# Mutating a minibinder against a charged helical face of RecX

The chosen site on the regulatory protein RecX from Magnetococcus posed a problem of mixed chemistry. Leucine, isoleucine and tyrosine side chains lay among arginines and glutamates, so a binder had to cover a nonpolar surface while accommodating charges of both signs. All structures and binding outcomes described here were computed, and none was measured.

Target sequence: MTEIELYEQALRWLGRREYGEMELRNRLRTLPEVSLELVNKVVERLLAMDYLSDVRFAEALVRDRTRRGQGSLRIRHELQQKGVPALIIESSLAELAPNDTAQENAHRALVKRFGPTPPEDLKARKKRHDFLTRRGFDGQTIRMVLEALG

Starting minibinder, 66 residues: RRRFPRRRFEGMNPKEQEEAEARLERIYDLLLEIKMRRLRERKGTDDISDEELAALEAEVDRMFDQ

Predicted complex (target, then binder):
Amino acid sequence: MTEIELYEQALRWLGRREYGEMELRNRLRTLPEVSLELVNKVVERLLAMDYLSDVRFAEALVRDRTRRGQGSLRIRHELQQKGVPALIIESSLAELAPNDTAQENAHRALVKRFGPTPPEDLKARKKRHDFLTRRGFDGQTIRMVLEALG
Amino acid sequence: RRRFPRRRFEGMNPKEQEEAEARLERIYDLLLEIKMRRLRERKGTDDISDEELAALEAEVDRMFDQ
């Protein structure tokens, strides 16, 4: 595989969505007859031209997963697994999920799953707590949201 | 004249969307340039007909339709 062919393939993928640097490196290495040196050359060019950015990738992923009702703990774990540097992970989470926004996101997820009616007893409250825990919301956010319901 | 799915920009403020659109336009143009160069090499001539150009544009458009 030539450098221009590899570069073209990377541009095709980047046209569809943002990628993390590690994620793109890993995907390029799955292609036949691709050396580590060639991957390095292509990735460095993409970074220099700003077609590849861990910051934009993290921001895009945080927006998408938040829209899907996931909490910061699950989103952080996914970004870590994708090899995004810790400083970028934490700045992306802080920018898109301040305390009030995290509470609003958790509330929206509850209403979507259980409807707008508050829990009637401790058993129903526990079900909501467990749901938000599985979605990856932190304990403070969960407590604040459930307290606000009454 | 929208080349890119609206979903690609969901949740972005206007400044973020403008920057993302400009970046995607540059990627589109570069992909088209690469395809045009390969076609010229295959034909052995610099001439690309209007029909050939439209076909290459359709190829690149399909790359963005997912």

In the starting model, the binder's first helix laid L24, I27, L30, L31 and I34 across the site, while K35 and R38 paired with target E8. The second helix contributed M63 and F64, and a loop supplied R8 and E10. Each step mutated the current lead, the best design up to that point. Residues belong to the binder unless assigned to the target.

## Step 1: E10K, R23G, L24R and R26Y

Introducing E10K, R23G, L24R and R26Y sharply lowered the predicted affinity. Loop residue E10 had formed a salt bridge with target R67, and the three helical residues had covered target G15, Y51 and R56. The variant could not be placed reliably, leaving no new contacts to interpret. Charge reversal and a helix-weakening glycine were plausible liabilities, but their effects could not be separated.

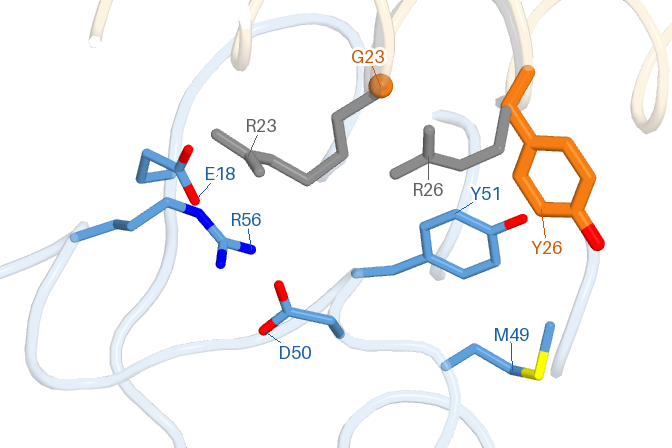
R23G and R26Y laid onto the earlier pose near target E18, Y51 and R56, with old side chains gray, new ones orange and target residues blue. The close-ups each come from a single predicted structure, whose polar contacts are dashed; only those that persist from model to model count as bonds in the text.

## Step 2: R38Y

The R38Y mutant was expected to bind far less avidly than the current lead. On the first helix, R38 had formed a salt bridge with target E8, whereas tyrosine only grazed target I4, E5 and E8. The mutation apparently gave up a charge pair without gaining enough packing in return.

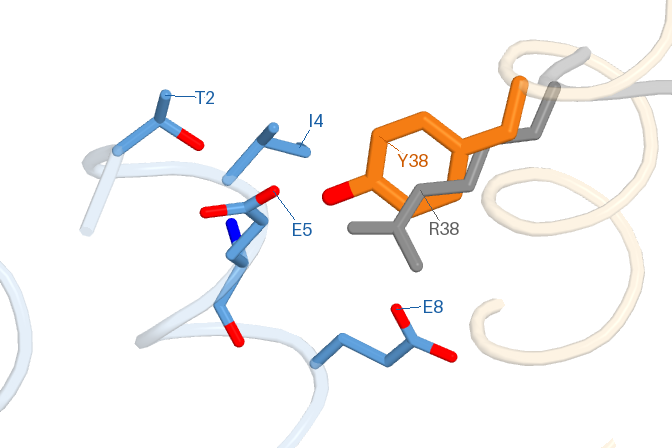
R38Y beside target I4, E5 and E8.

## Step 3: M12I

As a variant of the current lead, M12I was a much weaker binder in the prediction. The loop methionine had only brushed target R63, while isoleucine settled against target R67 in a shifted pose. G11 and E16 also engaged that arginine, but R8 lost its hydrogen bond to the backbone of target L14 and its packing against target R16 and R17. The rearrangement probably cost more than it gained, and the starting design remained the lead.

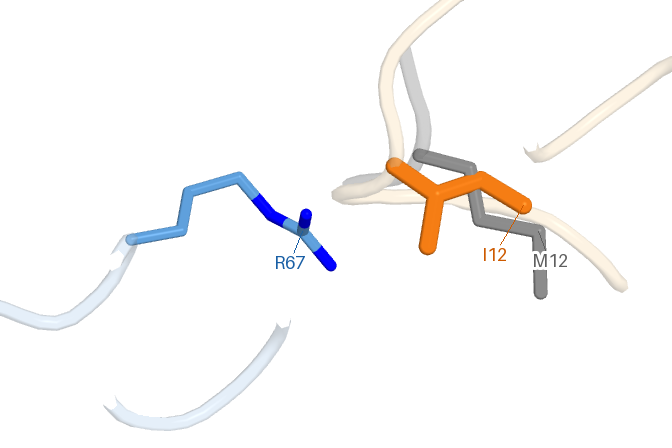
M12I near target R67, with the old binder laid onto the new pose.

## Step 4: L31I and D65S

Introducing L31I and D65S raised the predicted affinity, and both were carried forward. On the first helix, L31 had touched target E8, L11 and R12. Isoleucine kept the latter two contacts, and R38 gained a salt bridge with target E5. Position 65, on the second helix, made no lasting contact before or after. A side chain branched nearer the backbone may have fitted better at position 31, although neither mutation was tested alone.

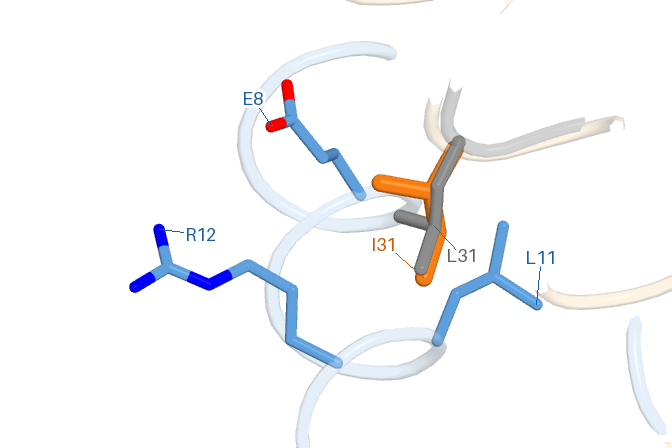
L31I among target E8, L11 and R12.

## Step 5: L24R and R26Y

The L24R and R26Y mutant was expected to bind about as avidly as the current lead, which was retained. L24 had rested on target G15, but arginine found no stable partner. Position 26 left target Y51, and its new tyrosine lay against target E8 and hydrogen-bonded to target R12. These contacts belonged to a different pose, so the tie did not show that the original arrangement tolerated either mutation.

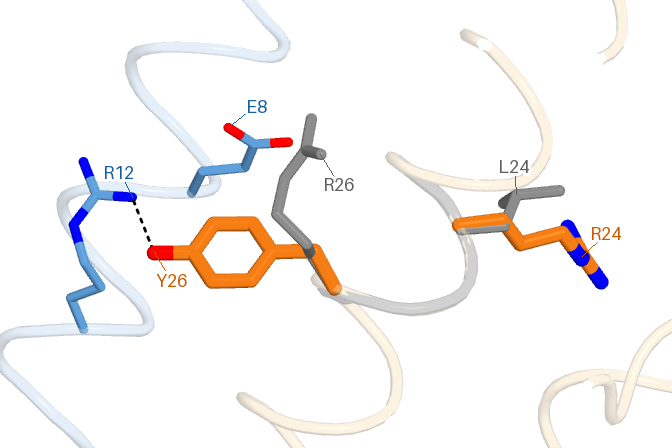
R26Y and L24R with target E8 and R12, the old binder overlaid on the new pose.

## Step 6: E16R, I31V, I34F and F64N

The variant combining E16R, I31V, I34F and F64N was modelled as a weaker binder and was set aside. E16 had paired with target R63, I31 had covered target L11 and R12, I34 had met target I4, Y7 and E8, and F64 had rested on target G15. None of the replacements held a contact, and the salt bridges from K35 to target E8 and from R38 to target E5 also disappeared. Reshaping several packing residues together may have unseated the binder.

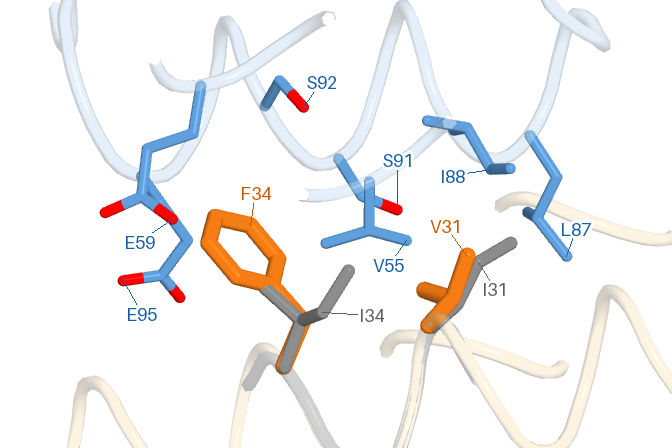
I34F and I31V with target V55, E59, L87, I88 and E95, the old binder overlaid on the new pose.

## Step 7: I31K and K35F

Introducing I31K and K35F left the predicted affinity about the same, and neither was adopted. The binder took a different pose, in which K31 hydrogen-bonded to target Y7 and lay along target L11 and Y51, though near the like charge of target R45. Position 35 exchanged its salt bridge with target E8 for aromatic packing against target Y51. The new contacts may have compensated for those abandoned.

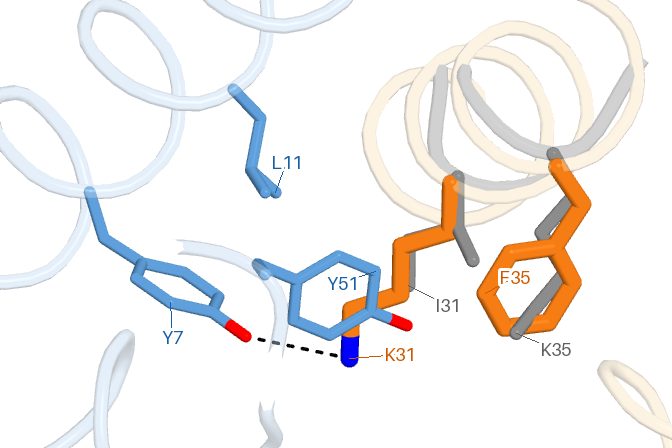
I31K and K35F near target Y7, L11 and Y51, with the old binder laid onto the new pose.

## Step 8: F64T

The F64T mutant was predicted to bind far less avidly than the current lead. F64 had reached from the second helix to target G15, where the absence of a side chain lets a ring approach the backbone. Threonine made no persistent contact, the pose shifted, and R23 came away from target Y51. In this background, the lost coverage of the glycine apparently went uncompensated.

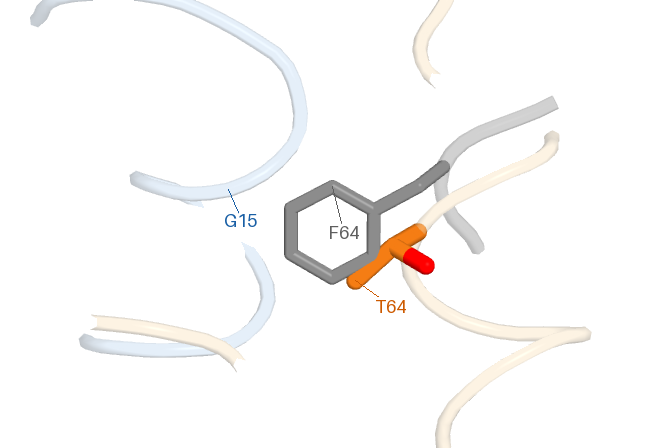
F64T beside target G15.

## Step 9: G11D, E16D, M63R and F64L

With G11D, E16D, M63R and F64L, the lead became a much weaker predicted binder. M63 had packed against target R12 and hydrogen-bonded through its backbone to target R16. In a different pose, the arginine replacing it engaged target M49 instead. D11, D16 and L64 held no contacts, so the salt bridge from position 16 to target R63 and the packing of position 64 against target G15 were gone. No single mutation could be blamed.

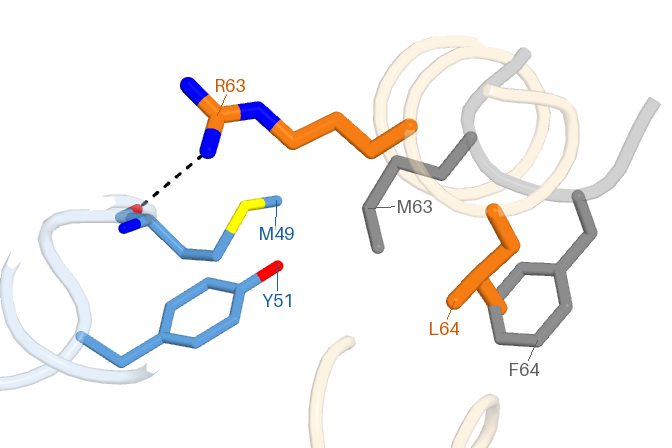
M63R and F64L with target M49 and Y51, the old binder overlaid on the new pose.

## Step 10: R8I and F64H

Introducing R8I and F64H greatly reduced the computed affinity. R8 had hydrogen-bonded to the backbone of target G15 and R16, which an isoleucine side chain cannot do, and F64 had covered the same glycine. Neither replacement kept hold of the target, and the pose changed. Removing both supports probably released this part of the site.

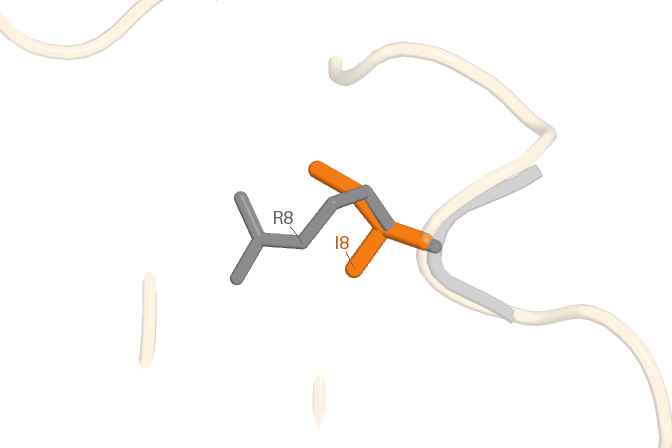
R8I with the old binder laid onto the new pose and no target residue close enough to draw.

## Step 11: K35F

The single K35F mutant was expected to bind much less avidly than the current lead. Phenylalanine leaned on target R12 in place of the lysine's salt bridge with target E8, and R38 came near the like charge of target R12. R23, L24 and L30 lost their packing against target Y51, G15 and Y7, respectively. The bulky ring seemed to disturb the seating of the helix, and had been tolerated in step 7 only alongside I31K and in another pose.

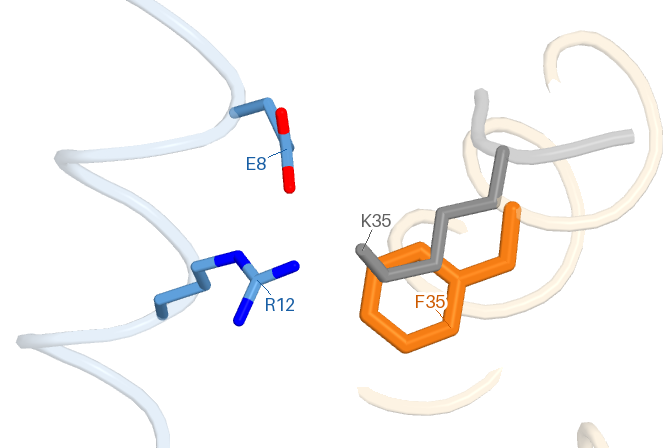
K35F beside target E8 and R12.

## Step 12: L30D

As a variant of the current lead, L30D was a stronger predicted binder, and it became the new lead. Leucine had packed against target Y7, L11 and Y51. Aspartate kept only the contact with target Y51 but added a hydrogen bond to it. Elsewhere, R38 lost its salt bridge with target E5, and M63 its backbone hydrogen bond to target R16. A carboxylate is a good partner for a tyrosine hydroxyl, and this directional interaction plausibly outweighed the losses.

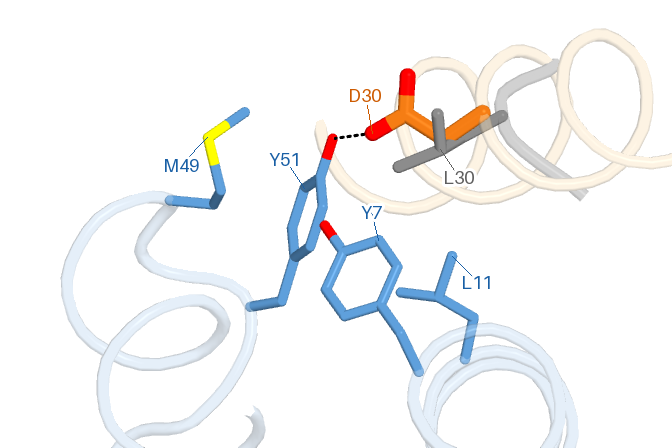
L30D among target Y7, L11, M49 and Y51.

## Step 13: R38K

Introducing R38K kept the predicted affinity roughly level, and the lead was unchanged. Lysine reproduced the arginine's salt bridge with target E8, suggesting that either flexible, positive side chain could serve here.

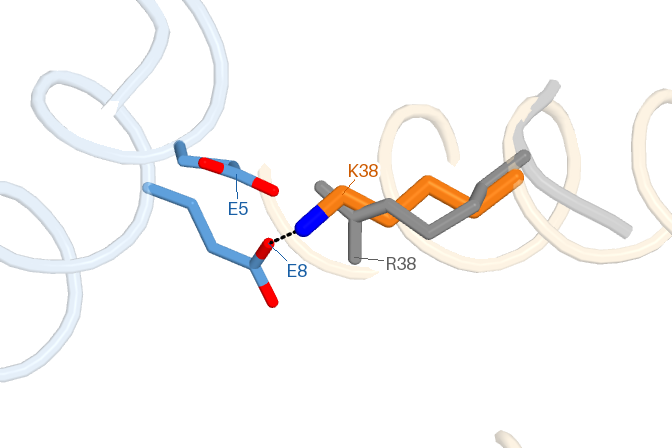
R38K beside target E5 and E8.

## Step 14: G11S, K35R, R38W and Q66E

The mutant carrying G11S, K35R, R38W and Q66E was expected to bind much as the current lead did, and was not kept. S11 packed against target R63, which glycine had scarcely reached, and R35 preserved the salt bridge with target E8. W38 gave up its charge pair but spread over target I4, E5 and E8. Position 66 still only skimmed target R16, while M63 regained its backbone hydrogen bond there. Tryptophan's broad ring may have supplied the packing that tyrosine lacked in step 2, although the other mutations could also have compensated.

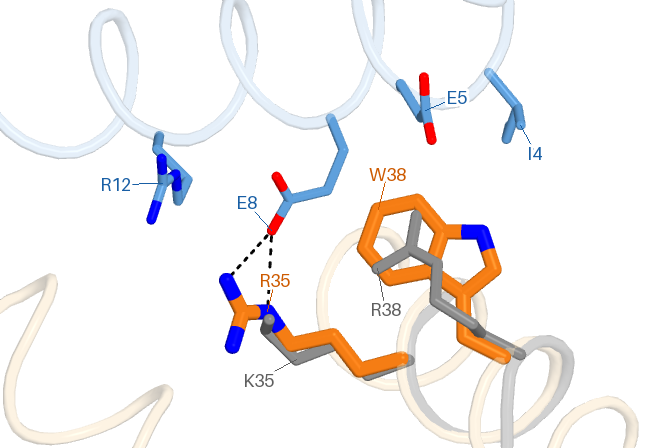
R38W and K35R near target I4, E5, E8 and R12.

## Step 15: E16K, R23V, D30F and Q66R

The variant with E16K, R23V, D30F and Q66R was modelled as a far weaker binder. K16 replaced a like-charge approach to target E59 with salt bridges to target E59 and E95. However, V23 lost the arginine's salt bridge with target E18 and its packing against target Y51, and F30 traded the hydrogen bond to that tyrosine for contact with target L11. R66 found no partner, and R8 left target R16 to pair with target E18. The new charge pairs apparently could not offset these combined losses.

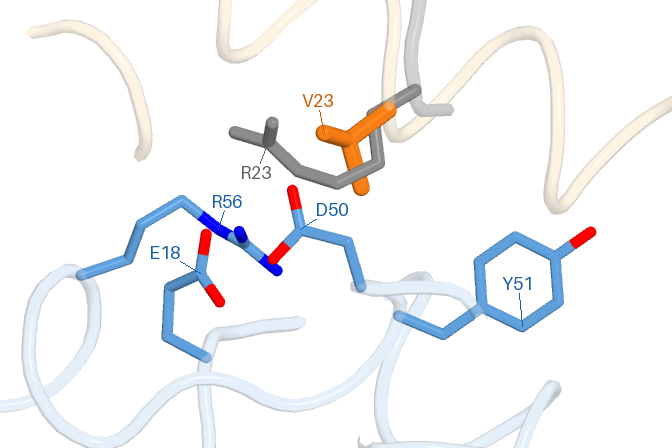
R23V near target E18, D50, Y51 and R56.

## Step 16: K35L, R40A, F64T and Q66E

Introducing K35L, R40A, F64T and Q66E raised the predicted affinity, and all four were carried forward. L35 only brushed target E8 and R12, removing both a salt bridge with the former and a like-charge approach to the latter. Position 40 remained without a stable contact, and position 66 stayed marginal to target R16. T64 again left target G15, but this time Y28 packed against that glycine and hydrogen-bonded to its backbone, while E10 added packing against target R67. The new role of Y28 may explain the contrast with step 8, although the mutation responsible was not isolated.

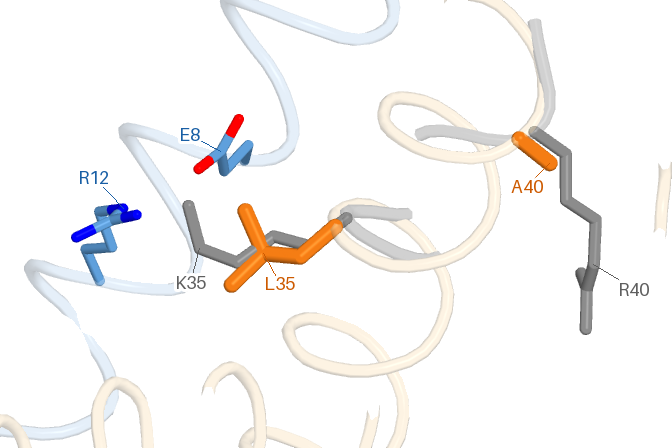
K35L and R40A with target E8 and R12.

## The resulting design and the preferences of the site

The lead from step 16 was the best design overall. It carried L30D, L31I, K35L, R40A, F64T, D65S and Q66E, and was predicted to bind far better than the starting design, through a confidently modelled interface.

Final sequence: RRRFPRRRFEGMNPKEQEEAEARLERIYDDILEILMRRLAERKGTDDISDEELAALEAEVDRMTSE

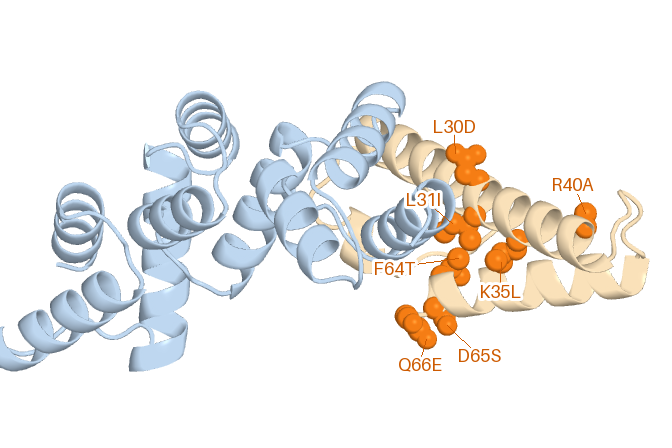
The whole final complex, with the target pale blue, the binder pale orange and side chains that differ from the start shown as orange spheres.

The predictions favored a first helix with aliphatic residues at positions 27, 31 and 34, covering target I4, Y7, L11 and Y51, and a hydrogen-bond acceptor at position 30 facing target Y51. They also favored keeping target G15 covered by L24 and an aromatic ring, whether F64 or Y28. Around this core, R8 hydrogen-bonded to the target backbone, while binder E10, E16, R23 and E59 paired with target R67, R63, E18 and R12, respectively. Position 38 suited arginine or lysine opposite target E8, with tryptophan tolerated in one combination, whereas position 35 did not need a charge in the final background.

The predictions disfavored isoleucine at position 12, phenylalanine at 35, tyrosine at 38 and threonine at 64 as lone mutations, as well as combinations that removed R8 or R23. In general, they favored giving up an established contact only where another interaction took its place.